User: A tryptophan stands out in the mostly helical site on this target, a DUF732 domain-containing protein from Mycobacteriaceae.

Target: MDKIKMLMTILAGAGVALWTAGVATADDYMFLDEVRQKVGAPISAEHALKLGHVACDAIRDGVNSGLSFGSARAKADEAVGWAQQDMGLSMSMPDGMFLVEAAEHQLC

Starting minibinder: SEEELRRVLERIAELIRELSPLIRKIREGKASARERAEFLAKAEELFSLTREARANGWLDVQGDPEFDAFYRAFLEAQRLVRAA

Modelled complex:
């Protein structure tokens, strides 16, 4: 018996998914909450989520290419640093590292 | 250990000193291909060591205006190298 199917059926019976575009998952909310707590620079949810996925992609690519997890995390730090600058943000290096940690905890 | 802490922090300081003139050359458009490659390699090492030092509680650069200024110049240089 699949309890996930039963739970999804119950939620569909309650029945409001009108704003599915842009609706964050539970993991997204946990990630954003951690970012809000730890990252000092003001950052929109949209930018934070994009950077979080940049971090996860970099970690995955690094691990898949044979890097240790620590080396893959360093690559994610670089990728987030560049991406946030490209987005016009003013995150510090520690802010970027906190965001990568939040992504590891909640999104990856 | 105390020896590992000292080694890591000394290397971070050395990297910042070595990166500063490379960043200046890159921002002025005067960096060679070898200097751009050196910048990218040292940048990767700096991120790795800084995360290690922060994770171990050896280094706290949050809110340090001198380090923040270096980081912003460093990121600008990184953008220029990747655009070339």

How are its mutants compared?

Model: Each is judged against the template, the best design so far. All structures and binding changes are computed, not measured.

User: In binder helix 2, R51 pairs with target D77 and touches target R73 and M97. Is R51E tolerated without loss of affinity?

Model: Yes, predicted affinity is about unchanged, and the template stays. Glutamate pairs with target R73 but sits near D77, apparently trading one attraction and repulsion for another.

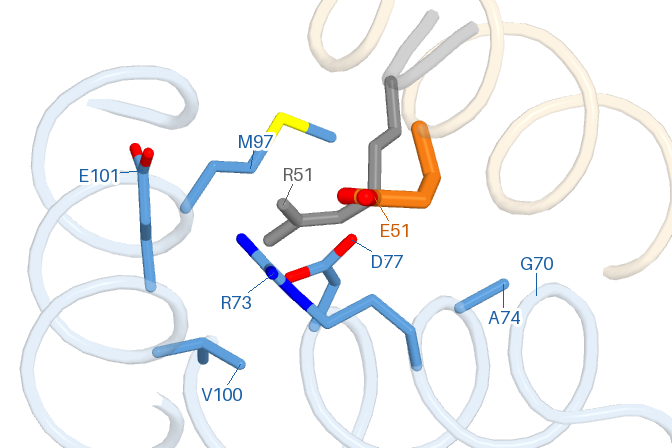
R51E near target R73 and D77, with the old side chain gray, the new orange and target residues blue. Only one of the repeated predictions is pictured each time, with dashes for its possible hydrogen bonds; a bond that most other predictions lack is treated as absent in the text.

User: Binder E44, in helix 2, has no steady target contact. Does E44I strengthen the binder's hold?

Model: No, predicted binding weakens, and no reliable pose emerges. The contacts don't explain why.

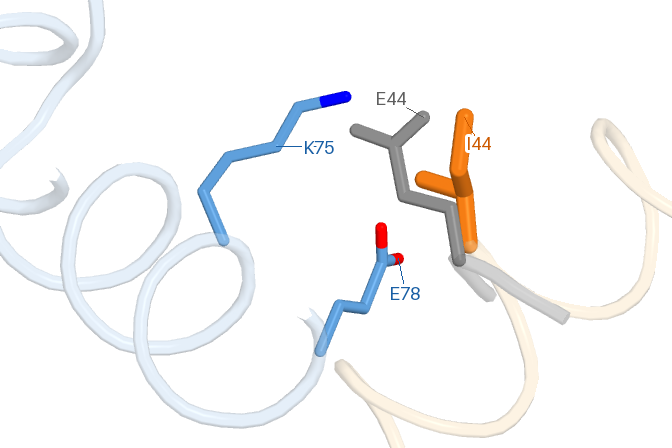
E44I overlaid on the template's pose, near target K75 and E78.

User: Does R51L/Q78F cost any binding? It replaces the arginine paired with target D77 and a helix 3 glutamine against target W82.

Model: Yes, predicted binding drops, and the placement is uncertain. Losing polar groups near target charges may hurt, but neither substitution is tested alone.

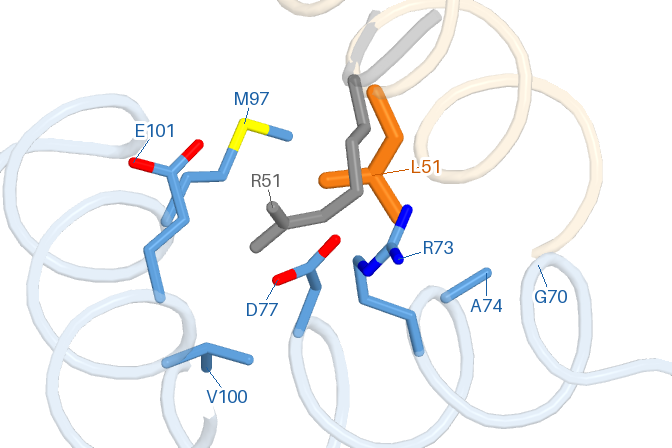
R51L overlaid on the template's pose, near target R73, D77 and M97.

User: Binder R54, in helix 2, touches target F98 and forms a salt bridge with target E101. Is R54L tolerated?

Model: Yes, and predicted affinity even improves greatly, making this the template. Leucine rests against target P94. A compact hydrophobic side chain probably suits that nonpolar ring, outweighing the lost salt bridge.

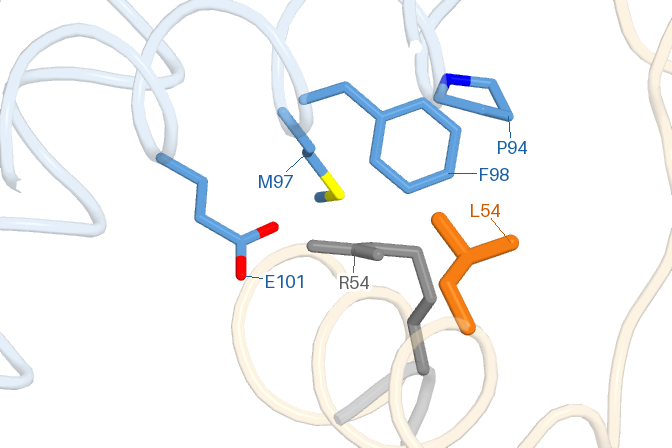
R54L beside target P94, F98 and E101.

User: In binder helix 3, Y71 lies against target S92 and M93. Does Y71V strengthen binding?

Model: No, modelled binding gets far weaker, with no dependable pose. Valine is probably too short to replace the ring.

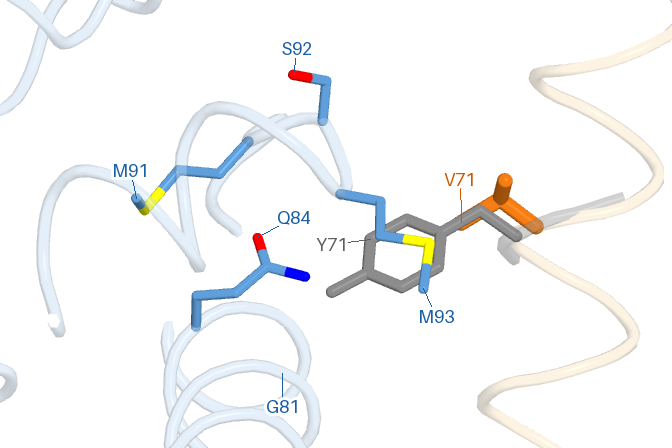
Y71V overlaid on the template's pose, near target S92 and M93.

User: Next door, binder R72 only grazes target Q85. Does R72N cost anything?

Model: No, predicted binding holds, and the template stays. Asparagine also grazes Q85, suggesting a peripheral position, while binder R79 gains a hydrogen bond to the backbone of target W82.

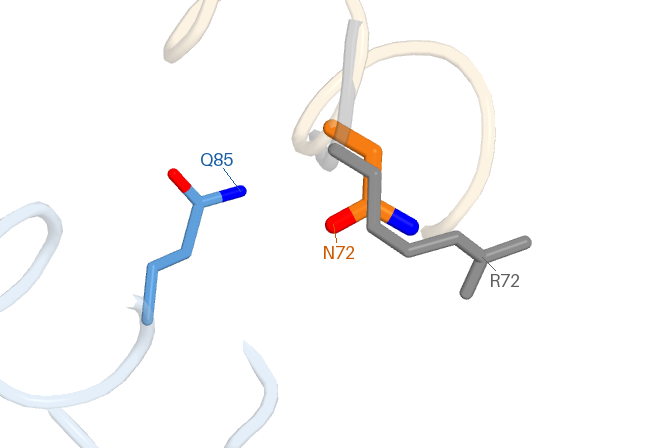
R72N beside target Q85.

User: Is Y71F tolerated, at the tyrosine against target S92 and M93?

Model: No, predicted affinity falls sharply, and the pose is unreliable. Only the hydroxyl is removed, so it seems important, although the tyrosine's contacts show no hydrogen bond to the target that would explain this.

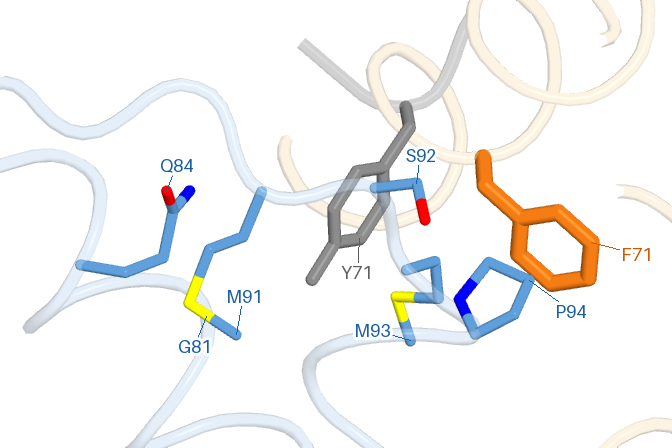
Y71F near target Q84, S92 and M93.

User: In helix 2, binder F47 nestles among target D77, E78, M93 and M97. Does F47K/Y71W, which also replaces that tyrosine, strengthen the hold?

Model: No, computed binding is far weaker, without a settled pose. Lysine may suit the methionines poorly, and tryptophan may be too bulky, but their effects can't be separated.

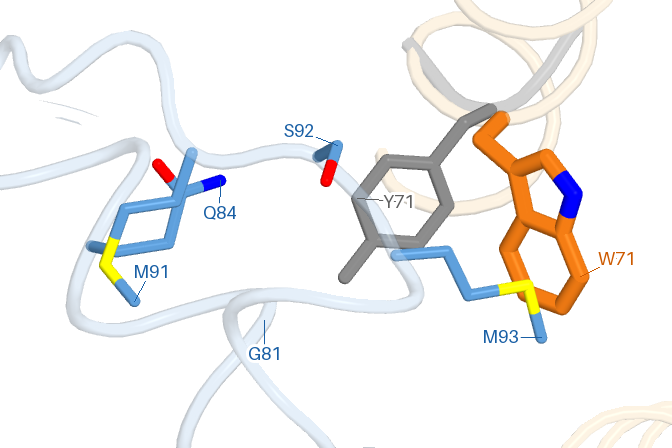
Y71W overlaid on the template's pose, near target S92 and M93.

User: Binder R82, in helix 3, pairs with target E78, touches target W82 and sits near target K75. Does R82E cost anything?

Model: No cost is predicted, and the template stays. Glutamate lies near the like-charged target E78, and binder R79 loses its salt bridge to target D86, so these charge pairs seem to add little.

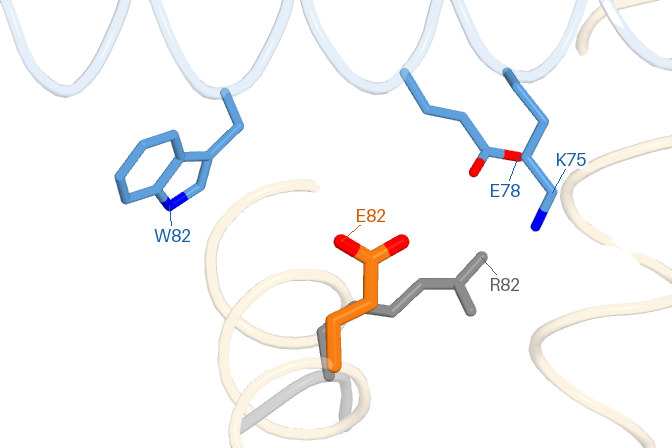
R82E near target K75, E78 and W82.

User: Binder D68, also in helix 3, brushes target S92. Is D68Q tolerated?

Model: No, predicted affinity is lost. Glutamine skims target S90 through M93, light contacts that don't account for the decline.

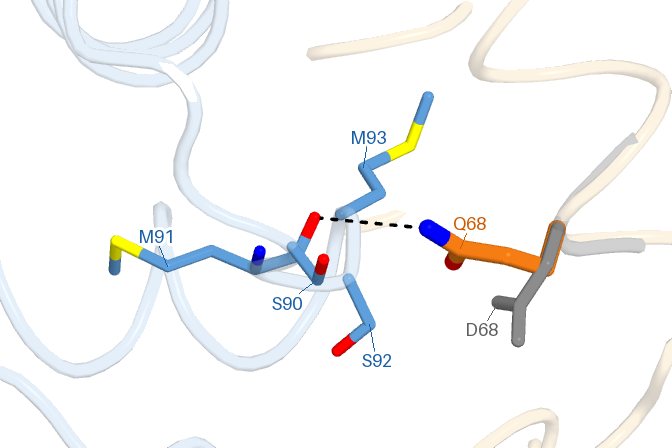
D68Q beside target S90, M91, S92 and M93.

User: Binder S48, in helix 2, makes no lasting target contact. Does S48Q strengthen binding?

Model: Yes, it strengthens predicted binding and joins R54L in the template. Glutamine just reaches target G70 and S71, while binder E44 now meets target S71 and binder F47 meets target A74. The benefit may come from these neighbours seating more closely.

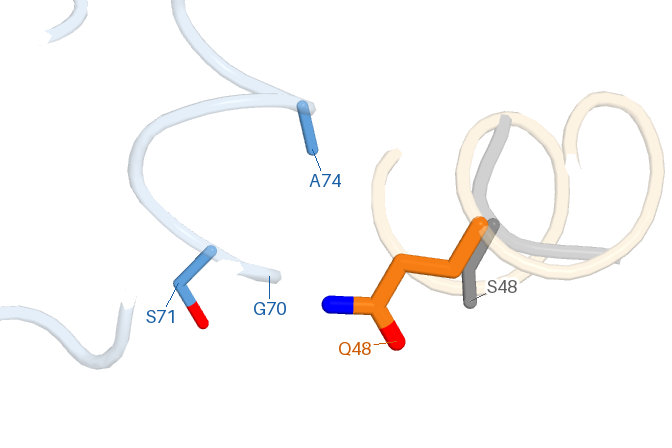
S48Q near target G70, S71 and A74.

User: In a binder loop, Q62 hydrogen-bonds to target S92 and D95. Does Q62A cost anything?

Model: No, modelled binding holds, though the template keeps glutamine. Alanine has no steady target contact, so those bonds perhaps only repay the cost of displacing water.

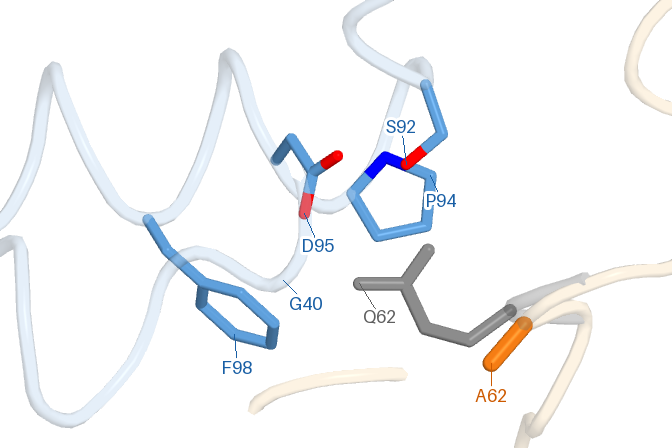
Q62A near target S92 and D95.

User: Binder L46, in helix 2, lightly touches target M93. Is L46M tolerated?

Model: No, computed affinity drops. Methionine touches M93 just as lightly; binder Q78 gains a hydrogen bond to target E78, but binder F47 loses target A74. The helices may sit slightly differently.

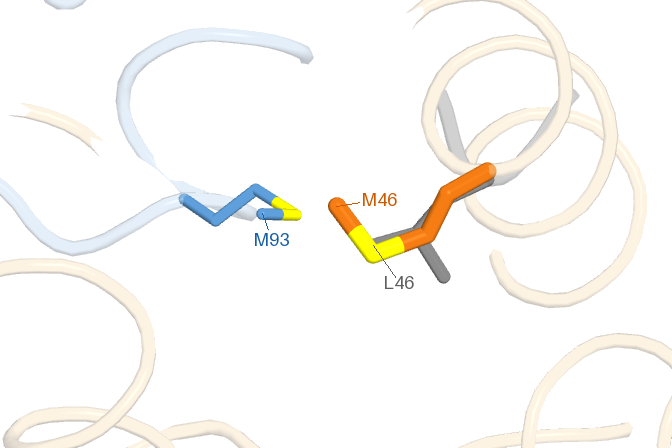
L46M beside target M93.

User: Binder L54 now rests on target P94 and M97. Does L54P strengthen the hold?

Model: No, predicted binding gets far weaker, with no trustworthy pose. Proline lacks the backbone hydrogen-bond donor a helix relies on and probably distorts helix 2.

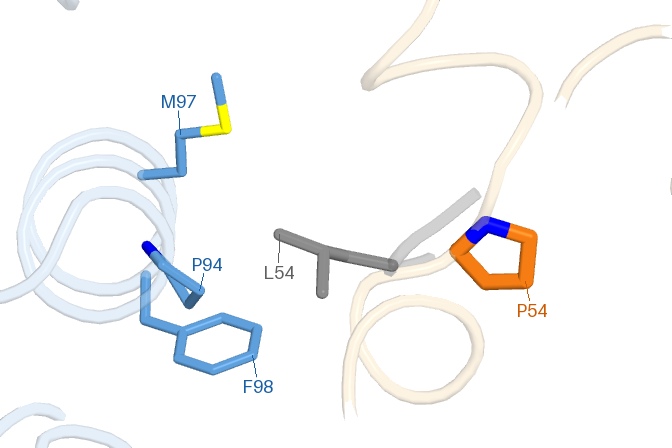
L54P overlaid on the template's pose, near target P94 and M97.

User: In binder helix 3, L75 covers target G81 and Q85, while R82 meets target E78 and W82. Does L75E/R82E cost binding?

Model: Yes, the predicted loss is large, and the placement uncertain. R82E alone is neutral on an earlier template, so burying a charge at binder position 75 is the likelier cause, though that substitution isn't isolated.

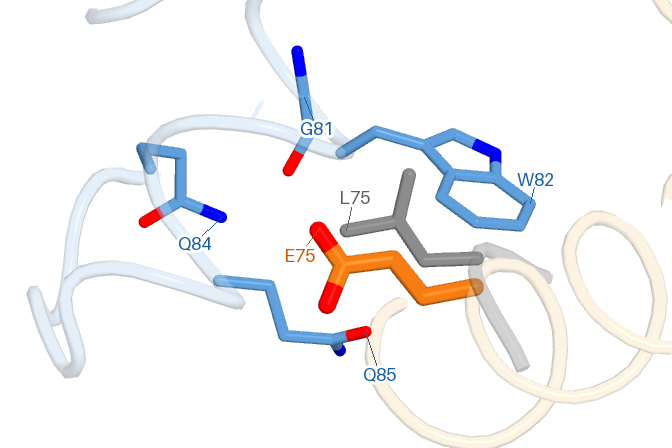
L75E overlaid on the template's pose, near target G81, W82 and Q85.

User: Is L75G tolerated, removing the side chain over target G81 and Q85?

Model: No, much of the predicted affinity is lost. Glycine only grazes target Q85. Binder F47 leaves target A74, and binder R82 loses its salt bridge to target E78, although binder Q78 gains a hydrogen bond there. Leucine probably fills the space above the target's glycine and steadies its own helix.

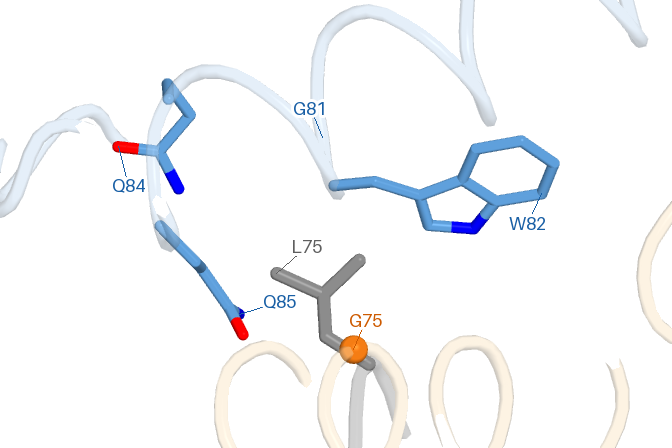
L75G near target G81 and Q85.

User: Binder F47 and T50 both touch target M93 and M97, and the ring also meets target A74, D77 and E78. Does F47Y/T50V strengthen binding?

Model: Yes, predicted binding is far stronger, and both substitutions enter the template. They keep the same partners, while binder Q78 gains a hydrogen bond to target E78. Valine may suit the methionines better, and tyrosine the polar rim, but neither can be credited alone.

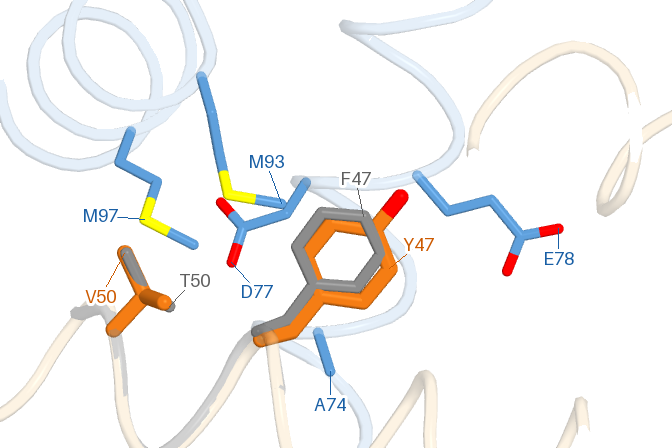
F47Y/T50V among target A74, D77, E78, M93 and M97.

User: Which design ranks best overall?

Model: The one carrying F47Y/S48Q/T50V/R54L, predicted to bind far better than the start, with a confidently modelled interface.

Its sequence: SEEELRRVLERIAELIRELSPLIRKIREGKASARERAEFLAKAEELYQLVREALANGWLDVQGDPEFDAFYRAFLEAQRLVRAA

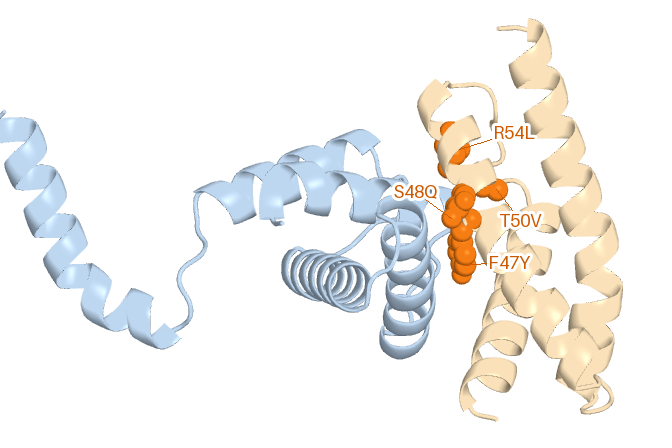
The whole final complex, target pale blue and binder pale orange, with side chains that differ from the start as orange spheres.

User: What does this target want from a binder?

Model: The predictions favor nonpolar cover over target M93, P94 and M97. On binder helix 2, that means tyrosine at 47 together with valine at 50, and leucine at 54, with glutamine at 48 reaching toward target G70 and S71. On helix 3, they favor tyrosine at 71 against target S92 and M93, and leucine at 75 over target G81 and Q85.

Binder positions 51, 62, 72 and 82 each accept a substitution with little predicted change, so their polar contacts appear secondary. The predictions argue against proline at binder position 54, valine or even phenylalanine at 71, and glycine or probably a negative charge at 75. They also favor keeping binder E44, L46 and D68, where the substitutions tried hurt despite sparse initial contact with the target.